Tuning a Minibinder Against a DUF6455 Protein

The target is a DUF6455 domain-containing protein from Rhodobacterales, or possibly one domain of it: MTNILKLGHPERHFWLTRSVARVMGLNLSECIHSGHLSAQDYSAMVTHCRTCAHADACERWLARQFDESETGPKDCVNADILCQLRQKTSRRRPS

The starting binder is a helical miniprotein of 65 residues: PKLSDDEFEYAMVGIIIVQEDLSKAEKAAGSKDSETAAANAISALEWANIPKFKRLAKIYEEMMN

Folding the sequences together gives this model.
């Protein structure tokens, strides 16, 4: 019988993904509404988070956050997309 | 019935993930990659067997009709 590597729990990683984004000043639903993120991209972020071996560290990082953070937890698999979204949503030039 | 913003996001994301997992499982099975097919089917079942997700997904689908 082949053991298949289990992904992280779906509900846990949904809330981790959403919580990290919110600490970084992002509302992912509003990112979808503004056209900066597709619903498929949001879902891919959650699936990527489920591949992460650092869920416990991520939860500890979240517990330490009091103010908005420019970056996510160390080694977050979604770090690049979250930073890109921050740049898109906070980099409104004088236009 | 209505969903909070968090419940709406959860249902929307979960439905898309289940759909994608099932699509990947079908594709892998057609290519005789049984390990990938099983992994994606198990992922879809993990979502589908969460009672909270089942309840919220039904409400979400009713709202989108």
């Amino acid at each position: 019988m082949t053991n298949i590597l289990k992904l992280g729990h779906p509900e846990r990683h949904f809330w981790l993904t959403r919580s990290v984004a919110r600490v970084m000043g992002l509302n992912l639903s509003e990112c979808i509404h503004s056209g900066h993120l597709s619903a498929q991209d949001y879902s891919a972020m959650v699936t990527h988070c489920r591949t992460c071996a650092h869920a416990d560290a991520c939860e500890r990082w979240l517990a330490r956050q009091f103010d908005e953070s420019e970056t996510g937890p160390k080694d977050c698999v979604n770090a690049d997309i979250l930073c890109q979204l921050r740049q898109k949503t906070s980099r409104r030039r004088p236009s | 019935p209505k969903l909070s913003d968090d419940e709406f996001e959860y249902a929307m994301v979960g439905i898309i993930i289940v759909q994608e997992d099932l699509s990947k499982a079908e594709k892998a099975a057609g290519s005789k990659d049984s390990e990938t097919a099983a992994a994606n089917a198990i992922s879809a079942l993990e979502w589908a067997n969460i009672p909270k997700f089942k309840r919220l997904a039904k409400i979400y689908e009713e709202m989108m009709n």

The site on the target combines a loop near the N-terminus with a helical surface, where F14, W15, Y42 and V46 lie among polar residues such as E11, R18, S29 and S43. All the structures here are predicted, and every verdict on binding is computed from them, not measured. Each variant is built on the best design so far, called the template, and compared with it.

1. True or false: I16S, which replaces a helix 1 isoleucine resting against target A39, Q40 and S43, is predicted to favor binding? False; it ranks worse, and the template stays. Serine only grazes those residues, and binder V13 loses its backbone hydrogen bond to target S43. A small polar side chain probably leaves this patch poorly covered.

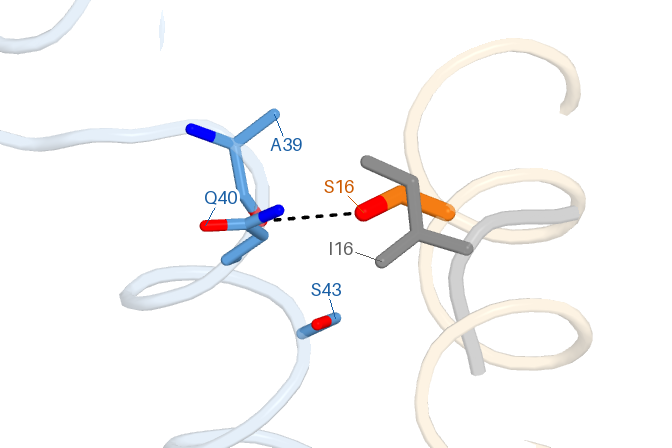
I16S beside target A39, Q40 and S43, with the old side chain gray, the new one orange and target residues blue. Throughout, dashed lines are the polar contacts of just the one model drawn; the text counts only contacts that most of the models share.

2. In helix 1, binder M12 touches target A39, while V13 sits against target F14, Y42, S43 and V46. Does M12R/V13I make the modelled binder stickier? No, about equally sticky, so neither mutation is kept. Arginine just brushes target I32, and isoleucine keeps most of valine's neighbors but loses V46 and the backbone hydrogen bond to S43. Gains elsewhere, such as binder Y10 reaching target W15, may offset the losses.

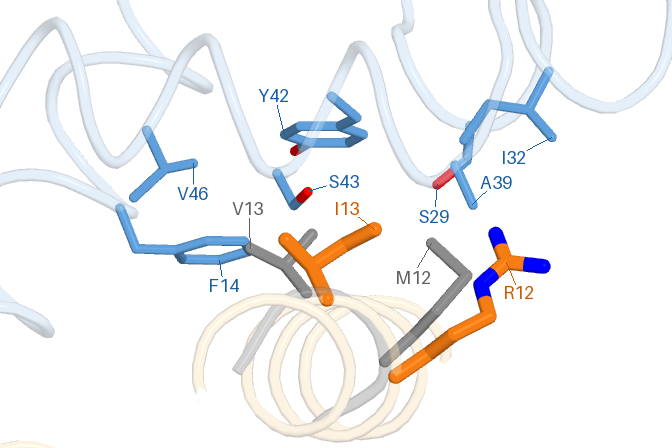
M12R/V13I with target F14, I32, A39, Y42, S43 and V46.

3. Binder D6, in helix 1, forms salt bridges with target R18 and R22. Would dropping D6E from the panel mean missing a better binder? Yes, it is predicted to bind better, and it becomes the template. Glutamate keeps the negative charge and lies against R18, but the salt bridges are gone, so the contacts do not explain the gain.

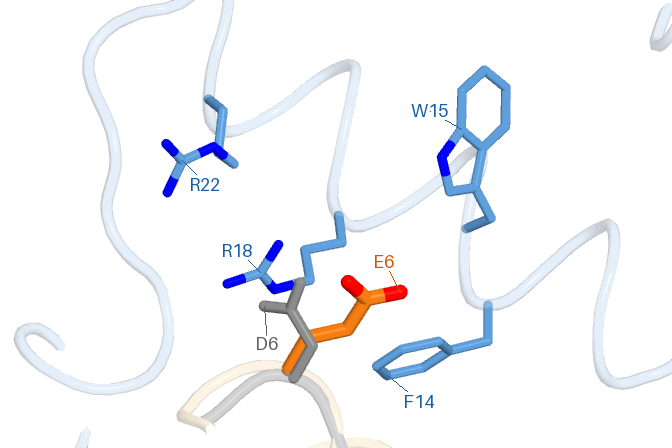
D6E near target F14, W15, R18 and R22.

4. Binder I17, in helix 1, touches target S43 and V46, while the binder's own S43, in helix 2, skims target L7 and R50. Up, down, or flat: predicted binding after I17T/S43N? Up, and both mutations join the template. Threonine hydrogen-bonds to target S43, asparagine settles against target L7, and binder I50 reaches target H9. The new polar bond or the closer fit could be responsible, but their effects cannot be separated.

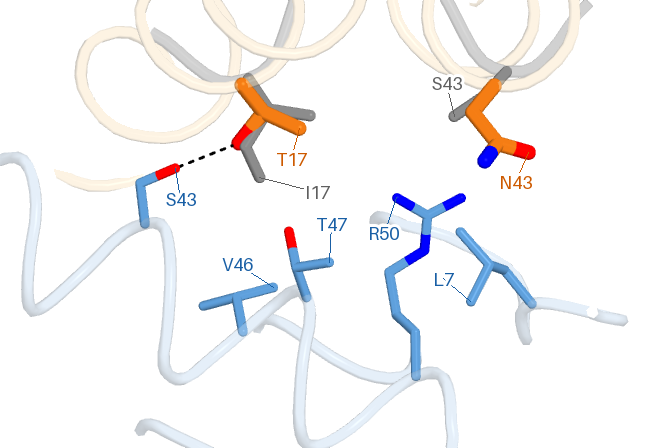
I17T/S43N with target L7, S43, V46, T47 and R50.

5. True or false: Y10N, replacing a helix 1 tyrosine that lies against target E11 and F14, is expected to favor binding? False; it ranks far worse and is discarded. The binder can no longer be placed reliably, so there are no new contacts to read. The aromatic ring likely supplies a broad contact surface that asparagine cannot match.

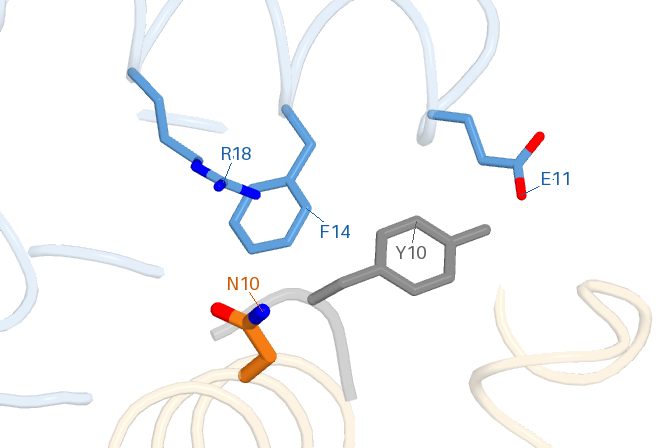
Y10N near target E11, F14 and R18.

6. In helix 1, binder E9 forms a salt bridge with target R18 and hydrogen bonds with target S29 and Y42, while T17 bonds to target S43. Does E9R/T17H make the binder stickier? No, it is predicted to be far less sticky, and the template stands. Arginine bonds to target S29 and H33, and histidine to target T47, but the salt bridge disappears. A positive charge near R18 is a plausible culprit, though histidine may contribute.

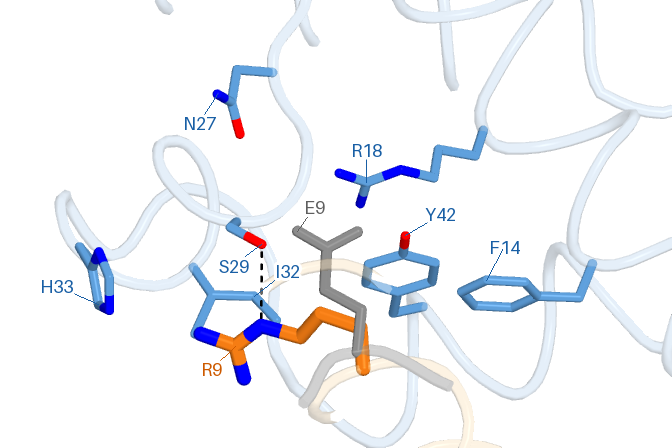
E9R among target F14, R18, S29, H33 and Y42.

7. Binder E6 leans on target R18. Would skipping the reversal E6D mean missing a better binder? No, predicted binding declines, so glutamate stays. Aspartate gains a salt bridge with R18 and touches target W15, while binder E9 loses its close packing with R18. Perhaps the longer side chain lets positions 6 and 9 share that arginine better; an added salt bridge need not mean a better design.

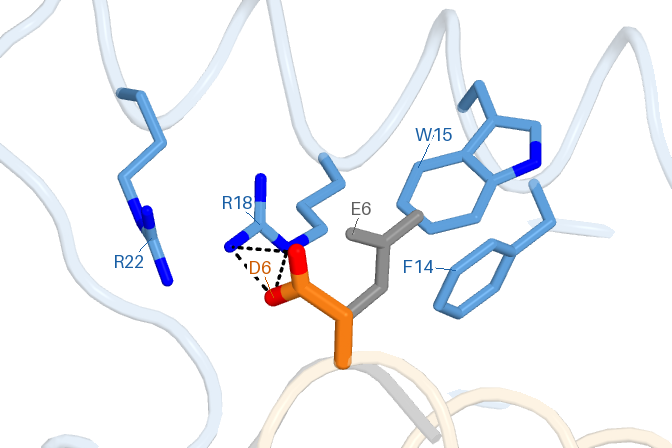
E6D near target F14, W15, R18 and R22.

8. Binder S31, in a loop, and E61, in helix 3, make no lasting contact with the target. Up, down, or flat: computed binding after S31A/E61L? Flat, and the template is unchanged. Neither new side chain engages the target, which is probably why the swap matters so little.

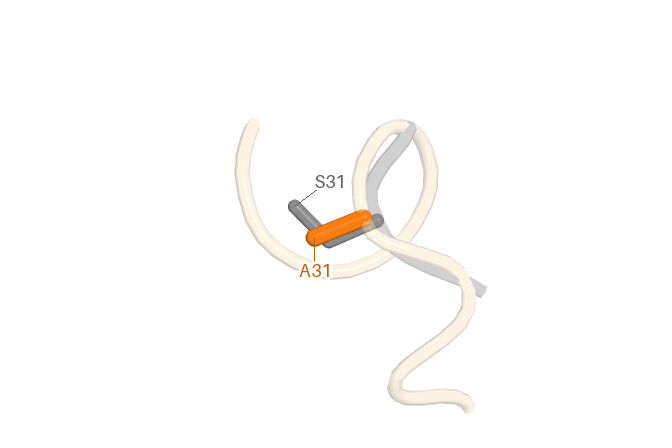
S31A, with no target residue near enough to draw.

9. Binder A39, in helix 2, has no regular target partner, and the binder's loop residue I50 touches target H9 and P10. True or false: A39H/I50K is predicted to favor binding? True, by a large margin, and this is the new template. Histidine meets target K6, and lysine forms a salt bridge with target E11. The binder also shifts, bringing its D5 into hydrogen bonds with target N27 and S29, while its E46 and K52 give up salt bridges to target R50 and E11, respectively. The gain may reflect this whole reseating, and neither mutation can claim it alone.

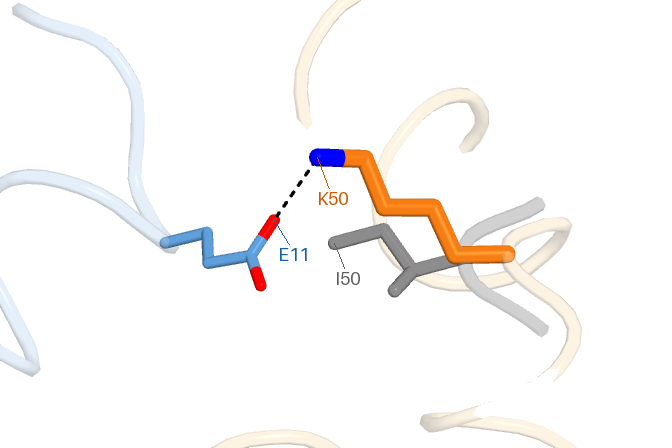
I50K beside target E11, with the old binder laid onto the new pose.

10. In helix 2, binder N43 now touches target H9, and W47 covers target P10, E11 and F14. Does N43S/W47Y make the modelled binder stickier? No, less sticky, and the variant is set aside. Serine contacts P10 instead of H9, and tyrosine no longer reaches F14. The smaller ring may account for the decline, which comes despite new contacts from binder D33 to target N3 and I4, but serine could share the blame.

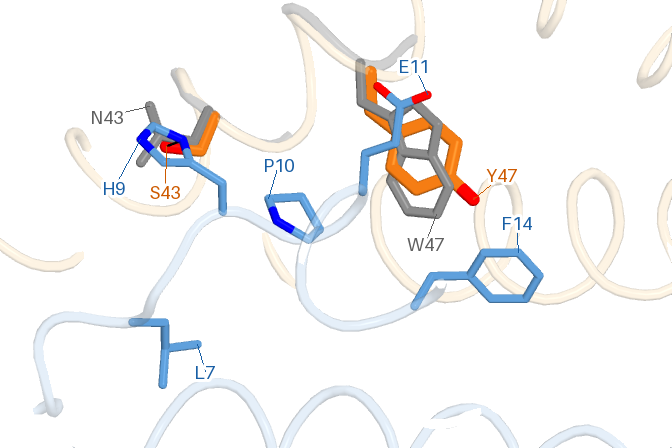
N43S/W47Y with target L7, H9, P10, E11 and F14.

11. Binder V13 nestles among target F14, Y42, S43 and V46, and binder W47 also touches F14. Would leaving out V13M/W47I cost us a better binder? No, predicted binding falls sharply, and the template holds. Methionine loses target S43, isoleucine loses F14, and binder E6 loses the salt bridge it now makes with target R18. A long side chain at 13, a smaller one at 47, or both probably spoil the fit around F14.

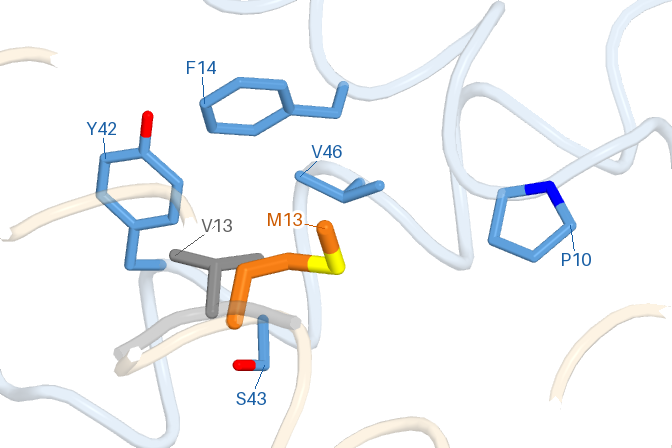
V13M among target P10, F14, Y42, S43 and V46.

12. Binder N40, in helix 2, hydrogen-bonds to the backbone of target L5 and L7, while W47 spans target P10, E11 and F14. Up, down, or flat: predicted binding after N40Q/W47Y? Far down, so neither is kept. Glutamine touches L7 without those bonds, tyrosine again misses F14, and binder T36 and H39 lose target L5 and K6, respectively. Since W47Y fares less badly alongside N43S, glutamine's extra length likely adds a penalty by loosening the hold on the target's loop.

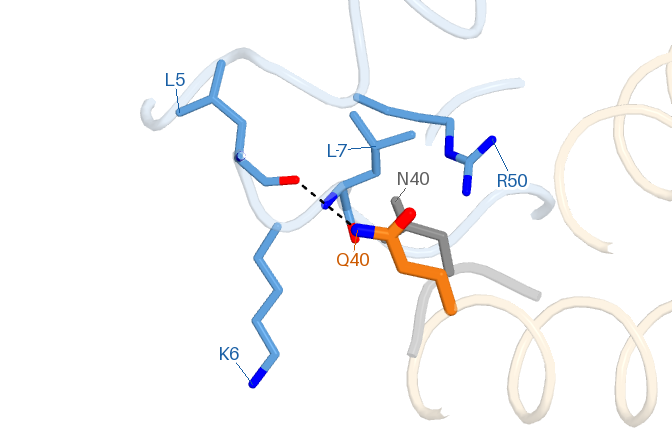
N40Q beside target L5, K6, L7 and R50.

13. Binder E9 bonds to target R18, S29 and Y42, while Y10 hydrogen-bonds to target E11 and lies against F14 and W15. True or false: E9A/Y10R is expected to favor binding? False; it ranks far worse and is not adopted. Alanine retains only a contact with S29, and arginine only with F14. Losing the polar network and the aromatic ring together probably explains the drop.

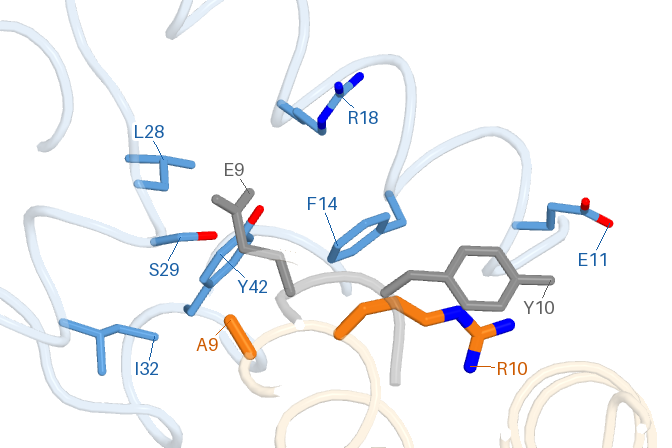
E9A/Y10R with target E11, F14, R18, S29 and Y42.

14. Binder K54, in helix 3, has no consistent contact with the target. Does K54Q make the binder stickier? No, it is predicted to be far less sticky, and lysine stays. Glutamine makes no lasting contact either, yet the binder moves: its D5 loses hydrogen bonds to target N27 and S29, its E6 leaves target W15, and its K52 regains the bridge to target E11. The contacts do not reveal why this mutation moves it.

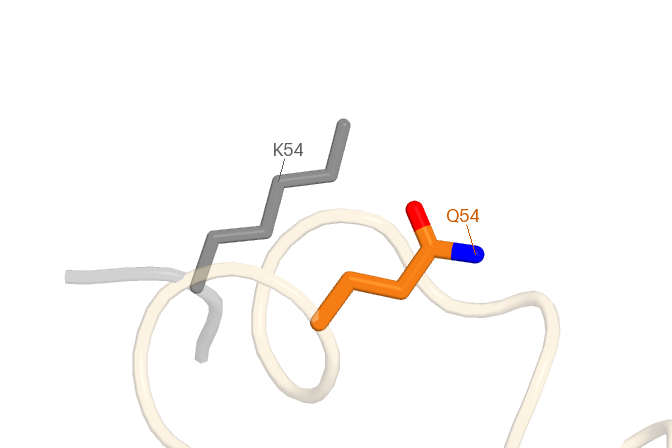
K54Q, with no target residue near enough to draw.

15. Binder I16 rests on target A39 and S43, and binder D33, in helix 2, touches target I4. Would passing over I16L/D33N mean missing a better binder? No, predicted binding is about the same, and the template remains. Leucine keeps isoleucine's partners, and asparagine bonds to the backbone of target T2 and I4, while binder V13 loses target S43. Leucine seems a fair substitute, and bonds to a possibly mobile chain end may add little.

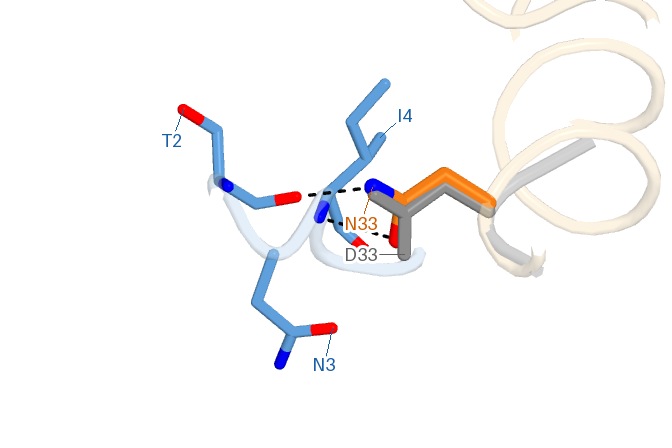
D33N beside target T2, N3 and I4.

16. Binder N43 lies against target H9. Up, down, or flat: computed binding after N43T? Flat, so asparagine is retained. Threonine also touches H9, suggesting that another polar side chain of similar size can do the same job.

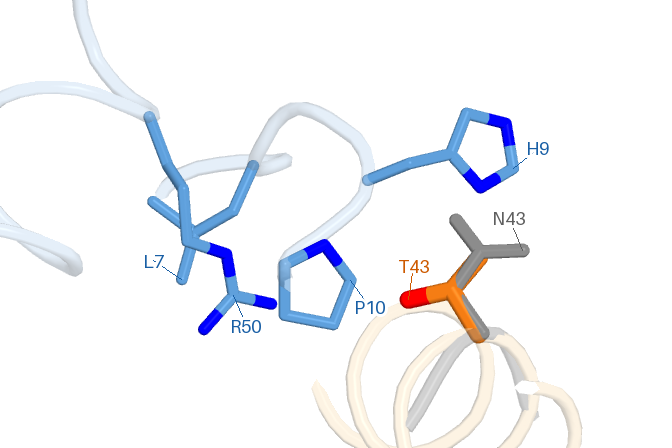
N43T near target L7, H9, P10 and R50.

17. Binder E6 and E9 both form salt bridges with target R18, and E9 also bonds to target S29 and Y42. True or false: E6S/E9Y is predicted to favor binding? False; it ranks far worse and is rejected. Serine hardly reaches R18, tyrosine turns to target S29, I32 and H33, and binder D5 loses its hold on target N27 and S29. A new hydrogen bond from tyrosine to H33 apparently cannot make up for leaving R18 without these acidic partners.

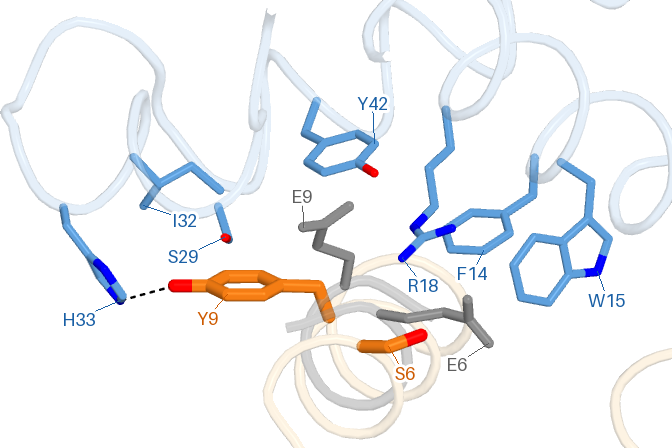
E6S/E9Y with target W15, R18, S29, I32, H33 and Y42.

The best design is variant 9, which carries D6E/I17T/A39H/S43N/I50K and is predicted, with a confident interface, to bind far better than the start: PKLSDEEFEYAMVGIITVQEDLSKAEKAAGSKDSETAAHNAINALEWANKPKFKRLAKIYEEMMN

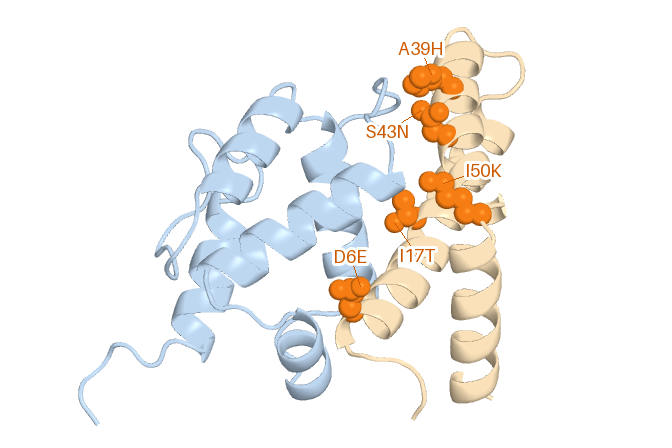
The final complex, with the target pale blue, the binder pale orange and side chains that differ from the start as orange spheres.

So what does this target want? In binder helix 1, the predictions favor glutamates at 6 and 9 facing target R18, tyrosine at 10 against target E11 and F14, a compact branched side chain such as valine at 13, and isoleucine or leucine at 16. In helix 2, they favor asparagine at 40 for the backbone of the target's loop, asparagine or threonine at 43, and tryptophan at 47 to reach target F14. Threonine at 17, histidine at 39 and lysine at 50 also belong to the favored design, although their support, like that for positions 9, 13, 40 and 47, comes only from paired mutations.

The predictions argue against removing the acid at 9, shrinking the side chains at 6, 10, 16 or 47, and lengthening the one at 40. They also favor keeping lysine at 54 rather than glutamine, even though that position makes no lasting contact with the target.